Designing a minibinder against a NERD domain-containing protein from Pirellulaceae

The site on this NERD domain-containing protein from Pirellulaceae poses a mixed chemical problem. Aromatic and aliphatic side chains lie among acids, histidines and exposed loop backbone, so a binder must cover nonpolar surface while accommodating polar groups that would otherwise bond to water.

Target sequence: MNAAASFSQDEIRLAHELKAAGLPWHPRPGHYVWDGEPLIQHDSPFHDRVFFILDLKHFLRRSETIERLVESMVWLPTWEQCRVELADRSVPSNEVVAHLQATDAFANQNERLELYVLLLRTLA

Starting binder, 63 residues: SLSPSERRQLISQLRPYIAALEAAIKAYEASGGGDSESAKESYKYWKYVRDQAKEYIKELEAQ

The binder presents two helices. On the first, Gln13, Leu14, Tyr17, Ala20 and Leu21 face the target's strand residues Gly30 and Phe52 and loop residues Pro45 and Phe46. On the second, Ser42, Tyr45 and Trp46 meet the target loop at His42 and Asp43.

Nothing was measured: all structures and effects on binding are a model's predictions. Each variant is made from, and compared with, the reference, meaning the best design so far. All changes are to the binder.

1. Problem: How does Q13R+Y17F+A30E+W46Y, spanning both helices, compare with the start? Solution: It comes out far behind in the prediction and is dropped. In the reference, binder Gln13 and Trp46 hydrogen-bond to the backbone of target Gly30 and Asp43, respectively, and binder Tyr17 rests on target Phe46 and Phe52; binder Ala30 has no regular partner. The variant cannot be placed reliably. Disturbed backbone bonds may contribute, but no single change can be blamed.

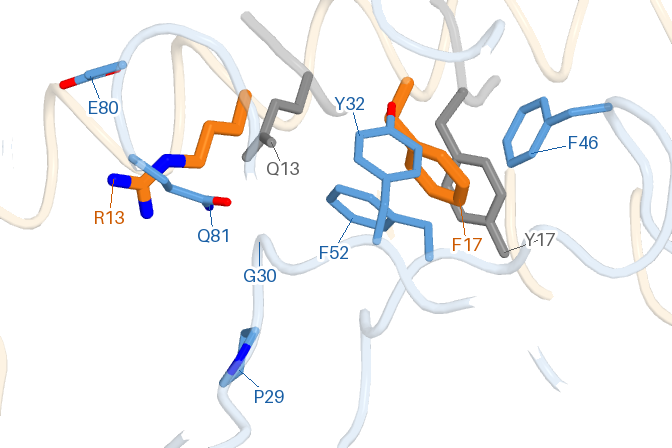
Q13R and Y17F near target Gly30, Tyr32, Phe46 and Phe52, with old side chains gray, new ones orange and target residues blue. Here and below, any dashes link polar atoms that lie close in one sampled model; the text follows the consensus of the predictions, so the two can differ.

2. Problem: What follows from E41D, which shortens an acid on the second helix? Solution: Predicted binding is weaker, so Glu41 stays. Either acid only grazes target His42, and the contacts do not explain the loss. Aspartate's lower tendency to form helices is one possible cause.

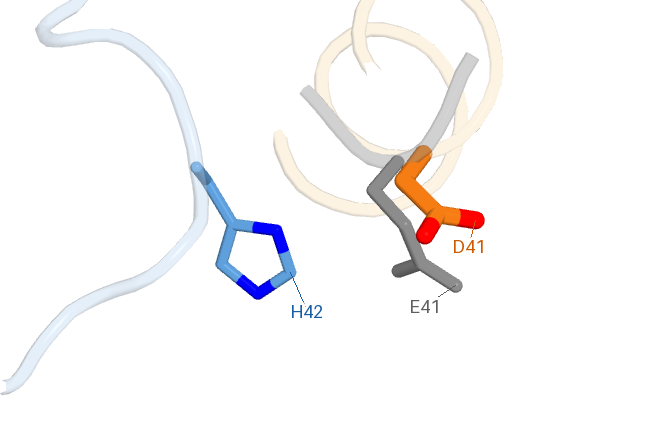
E41D beside target His42.

3. Problem: Q13H replaces an amide with an imidazole ring on the first helix. What is the effect? Solution: The calculation favors it, and it becomes the reference. Gln13 bonded to the backbone of target Gly30 and lay against Gly30 and Phe52. His13 instead hydrogen-bonds to target Tyr32 and fits against Tyr32, Phe52 and Thr78. A polar ring plausibly suits this mix of aromatic and hydroxyl groups, enough to outweigh the lost salt bridge between binder Glu6 and target Arg28. Binder Ala20 also gains contact with target Pro45.

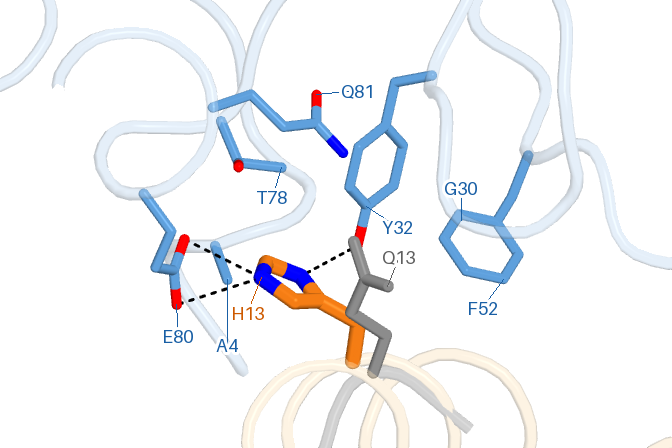
Q13H among target Gly30, Tyr32, Phe52 and Thr78.

4. Problem: What does Y48F, removing a hydroxyl from the second helix, do? Solution: Predicted binding is about the same, and Tyr48 is retained. The tyrosine brushes target Asp55, whereas phenylalanine has no consistent partner, and binder Ala20 slips off target Pro45. The hydroxyl seems to contribute little here.

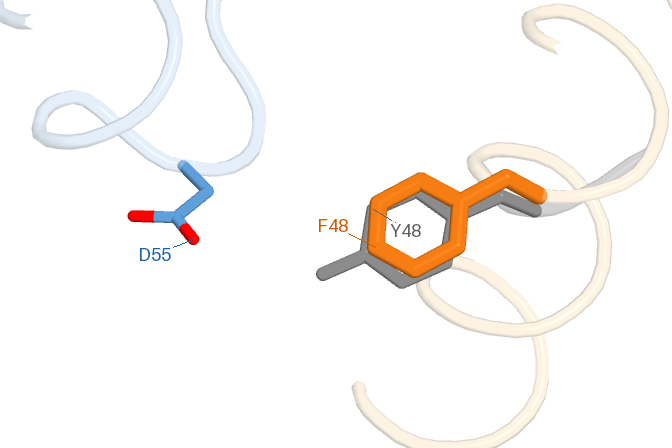
Y48F beside target Asp55.

5. Problem: Where does H13E+Y17V+A20F+Y45I leave the design? Solution: It is strongly disfavored by the calculation and set aside. Binder Glu13 loses the histidine's hydrogen bond to target Tyr32 and only skims its surroundings. Binder Val17 keeps target Phe46 and Phe52 but trades Leu54 for Tyr32; binder Phe20 trades target Pro45 for Ala5; binder Ile45 keeps target His42 but loses His58. Giving up His13 is a plausible cost, though the changes cannot be separated.

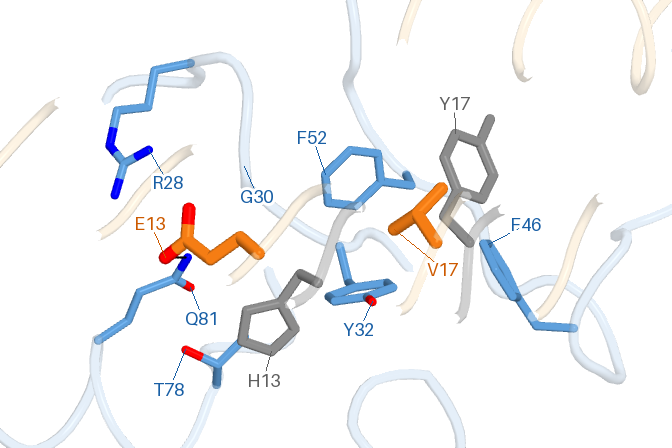
H13E and Y17V with target Tyr32, Phe46, Phe52 and Thr78.

6. Problem: A53K puts a long, positive side chain on the second helix. How does the complex respond? Solution: The change is predicted to destabilize it greatly and is discarded. Binder Ala53 lies just within reach of target Leu54, and with lysine no dependable binding arrangement emerges. There may be too little room, or too little water, for a charged group beside that leucine.

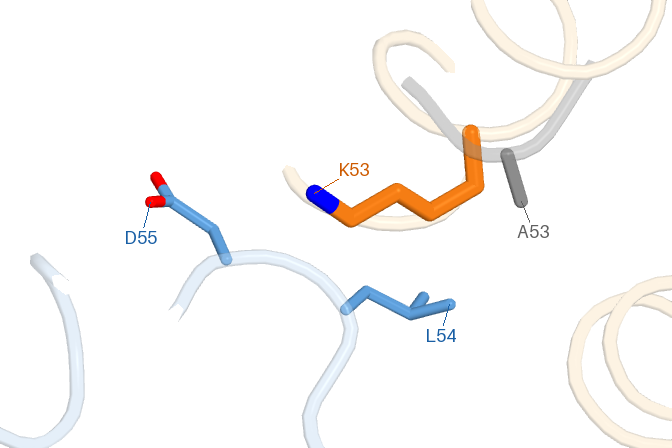
A53K near target Leu54 and Asp55.

7. Problem: How does A20R+L21F+S42G+Y56N, with changes on each helix, fare? Solution: Predicted binding is much weaker, and the reference stands. Binder Ala20 and Leu21 had covered the target's Pro45 and Phe46 loop, binder Ser42 had bonded to the backbone of target Asp43, and binder Tyr56 had leaned on target Leu54. The variant's position is uncertain. Crowding at the loop, a helix loosened by glycine and lost aromatic contact are all possible causes.

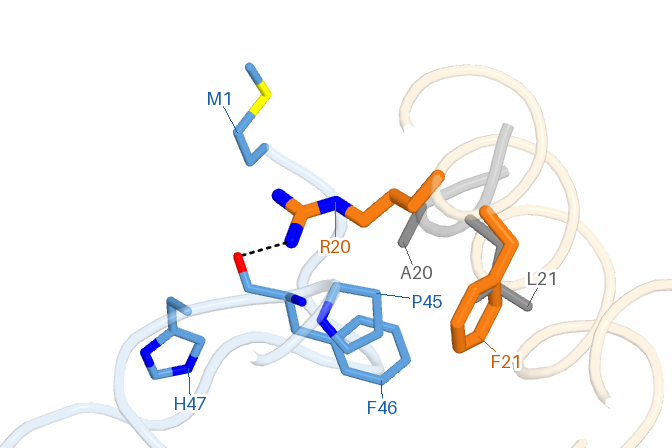
A20R and L21F near target Pro45, Phe46 and His47.

8. Problem: What happens when L14K adds a charge to the first helix? Solution: The variant falls far behind in the prediction, so Leu14 remains. The leucine sits against target Phe52, while the lysine variant finds no convincing fit. Burying an ammonium group in this nonpolar contact probably costs too much in lost hydration.

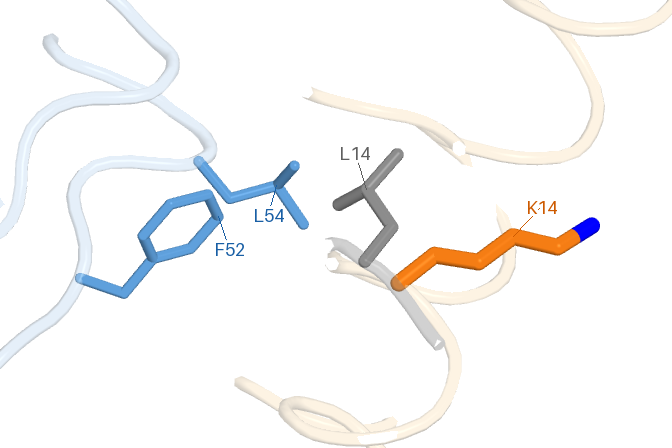
L14K beside target Phe52 and Leu54.

9. Problem: What is the outcome of H13R+P16S+S42T+W46K? Solution: The calculation heavily disfavors it, and nothing is carried forward. The replaced residues had held target Tyr32 (through binder His13), Asn2 (through binder Pro16) and the Asp43 backbone (through binder Ser42 and Trp46). No trustworthy complex is obtained. As in variant 1, arginine at position 13 arrives together with the loss of Trp46, so their effects remain entangled.

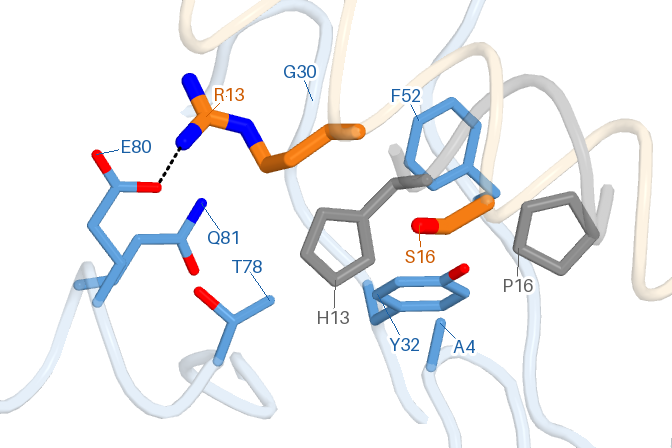
H13R and P16S with target Ala4, Tyr32, Phe52 and Thr78.

10. Problem: L21N exchanges a hydrocarbon for an amide on the first helix. How does it compare? Solution: It is predicted to stabilize the complex and joins the reference. Both side chains touch target Pro45. Elsewhere, binder Tyr48 gains a hydrogen bond to target Asp55, and binder Val49 leaves target Leu54. A polar residue may suit a partly exposed position, but the local contacts do not explain the gain.

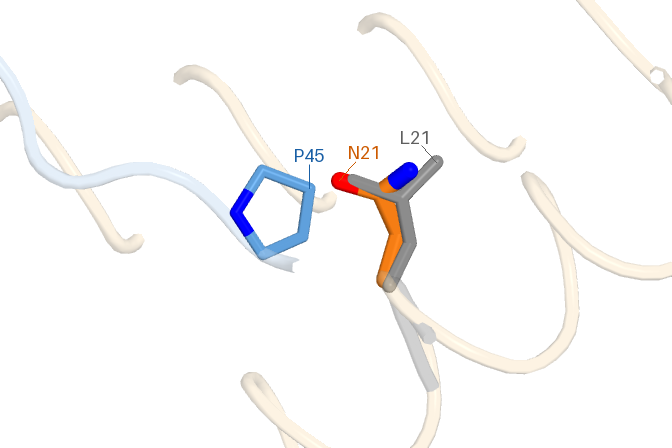
L21N beside target Pro45.

11. Problem: What comes of S42E, an acid in place of a hydroxyl on the second helix? Solution: Predicted binding is far weaker, and Ser42 is kept. Glutamate preserves the bond to the backbone of target Asp43 and touches target His42, but brings its negative charge close to that of Asp43. Binder Trp46 loses both its bond and its packing with that aspartate, and binder Asn21 leaves target Pro45. Repulsion probably unsettles the fit along this loop.

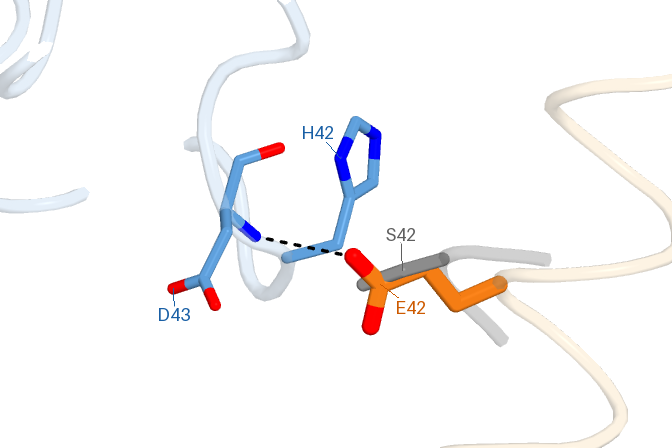
S42E with target His42 and Asp43.

12. Problem: What does Y17F do on its own? Solution: It comes out about level in the prediction and is not adopted. Either ring lies against target Phe46, Phe52 and Leu54, and added contacts from binder Val49 and Ala53 to that leucine bring no clear benefit. The ring appears to matter more than the hydroxyl, which suggests that Y17F alone does not account for variant 1.

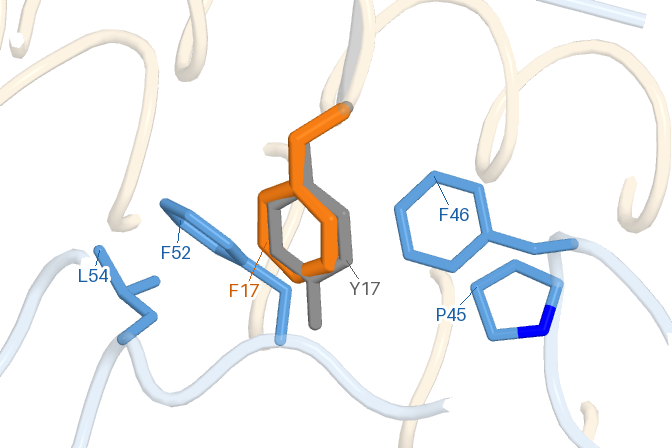
Y17F among target Pro45, Phe46, Phe52 and Leu54.

13. Problem: L14I moves the branch point of a side chain on the first helix. What results? Solution: Predicted binding is essentially unchanged, so the reference keeps leucine. Isoleucine maintains contact with target Phe52 and adds Leu54, while binder Tyr17 reaches target Pro45. Read alongside L14K, this suggests that nonpolar character matters more here than exact shape.

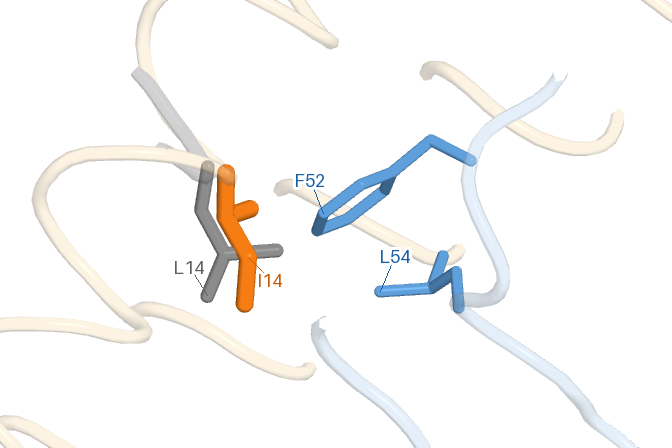
L14I beside target Phe52 and Leu54.

14. Problem: How does E41H, replacing an acid with a ring, perform? Solution: The calculation has no real preference, and the reference is unaltered. Where glutamate only grazed target His42, histidine settles against both Gln41 and His42. Binder Ala53 gains target Leu54, but binder Tyr48 loses its bond to target Asp55, so gains and losses may cancel.

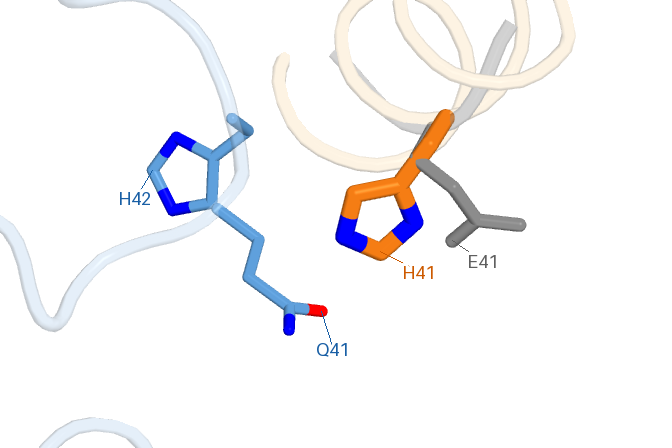
E41H next to target Gln41 and His42.

15. Problem: What is expected of Q9H+P16I+E41H+Y45T? Solution: It comes out ahead in the prediction, and all four changes enter the reference. Binder His9 and Ile16 keep their predecessors' partners, target Glu80 and Asn2. Binder His41 meets target Gln41 and His42, while binder Thr45 retains target His42 but gives up His58. Binder Tyr17 gains target Pro45, and binder Tyr48 loses its bond to target Asp55. Since E41H alone was neutral, the gain probably needs at least one other change, but the contacts do not reveal which.

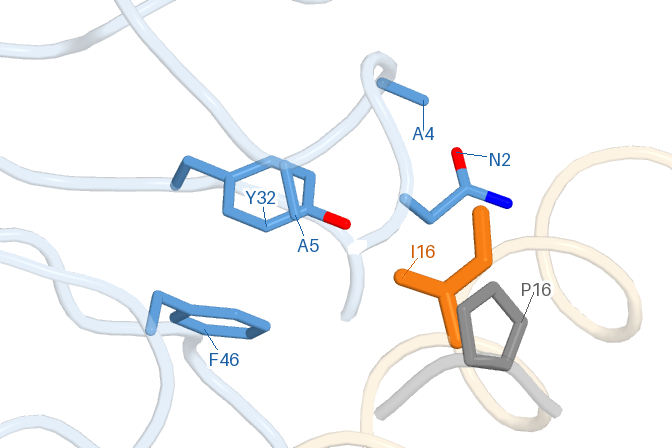
P16I near target Asn2, Ala4 and Ala5.

16. Problem: How does N21Y+H41S+S42K+A53W affect the complex? Solution: It is predicted to destabilize it severely and is not kept. In the reference, these binder positions meet target Pro45, Gln41 with His42, the Asp43 backbone and Leu54, respectively. The variant has no well-defined placement. Tryptophan at position 53 could crowd the interface, as lysine may have done, but any of the changes could contribute.

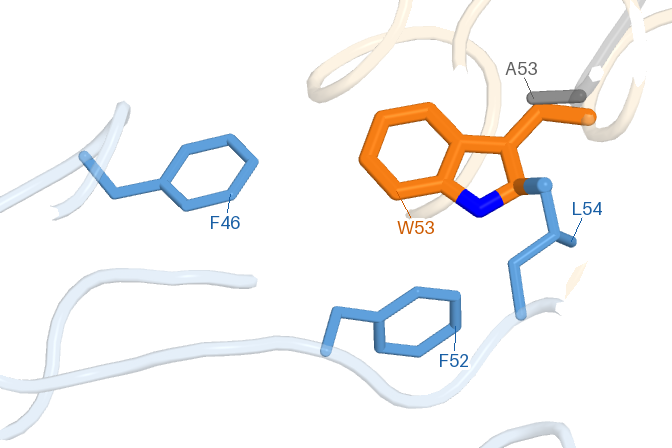
A53W with target Phe46, Phe52 and Leu54.

17. Problem: Y17W enlarges an aromatic side chain on the first helix. What follows? Solution: Predicted binding is weaker, and Tyr17 stays. Tryptophan still meets target Pro45, Phe46 and Phe52, but exchanges Leu54 for Phe51, and binder Ile16 parts from target Asn2. Because phenylalanine was tolerated, the space may be sized for a single ring, with the indole nudging the helix aside.

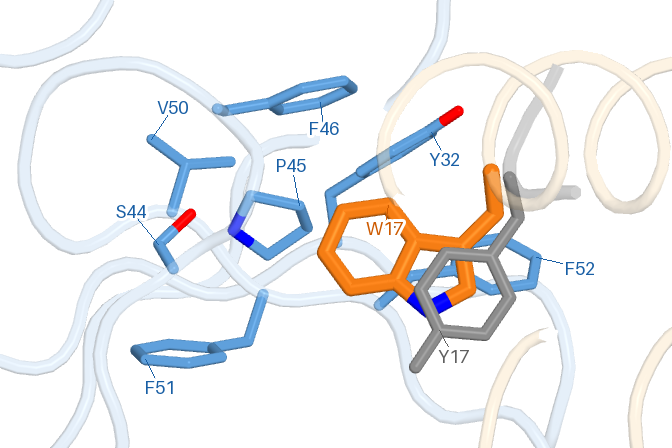
Y17W among target Pro45, Phe46, Phe51 and Phe52.

18. Problem: What does L2D, in the loop at the binder's amino terminus, do? Solution: The prediction is about even, and Leu2 is retained. Leucine makes only glancing contact with target Arg28, and aspartate forms no lasting interaction despite its opposite charge. This position probably lies too far out to matter much.

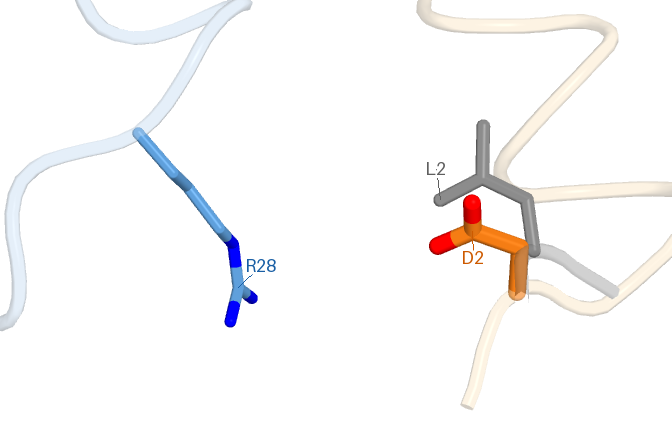
L2D near target Arg28.

The best design overall is variant 15, which carries Q9H+Q13H+P16I+L21N+E41H+Y45T. Its predicted binding is far stronger than that of the start, and its interface is modelled with confidence.

Final sequence: SLSPSERRHLISHLRIYIAANEAAIKAYEASGGGDSESAKHSYKTWKYVRDQAKEYIKELEAQ

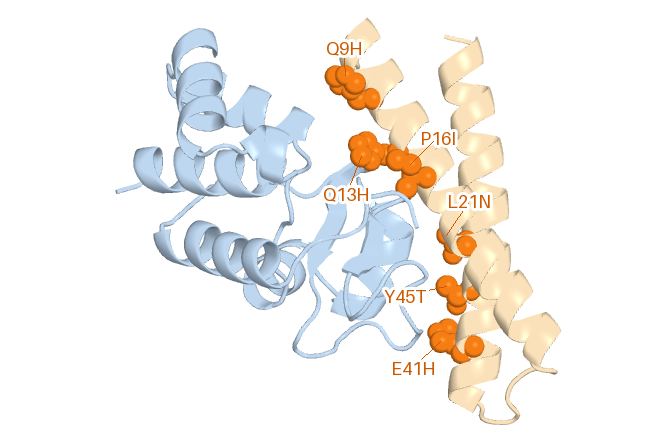
The whole final complex, with the target pale blue, the binder pale orange and side chains that differ from the start as orange spheres.

On the binder's first helix, the predictions favor a polar ring beside a nonpolar core. His13 fits against target Tyr32, Phe52 and Thr78, and in the final design hydrogen-bonds to target Tyr32 and Glu80. Position 14 suits leucine or isoleucine against target Phe52, and position 17 suits tyrosine or phenylalanine across target Phe46, Phe52 and Leu54. Small Ala20 and polar Asn21 cover target Pro45, with asparagine preferred to leucine at position 21.

On the second helix, the favored designs keep Ser42 and Trp46 bonded to the backbone of target Asp43, and a small Ala53 beside target Leu54. Binder His9, Ile16, His41 and Thr45 are favored only as a group. The predictions argue against lysine at binder position 14 or 53, tryptophan at 17, aspartate at 41, and glutamate at 42, where it faces the target's own negative charge.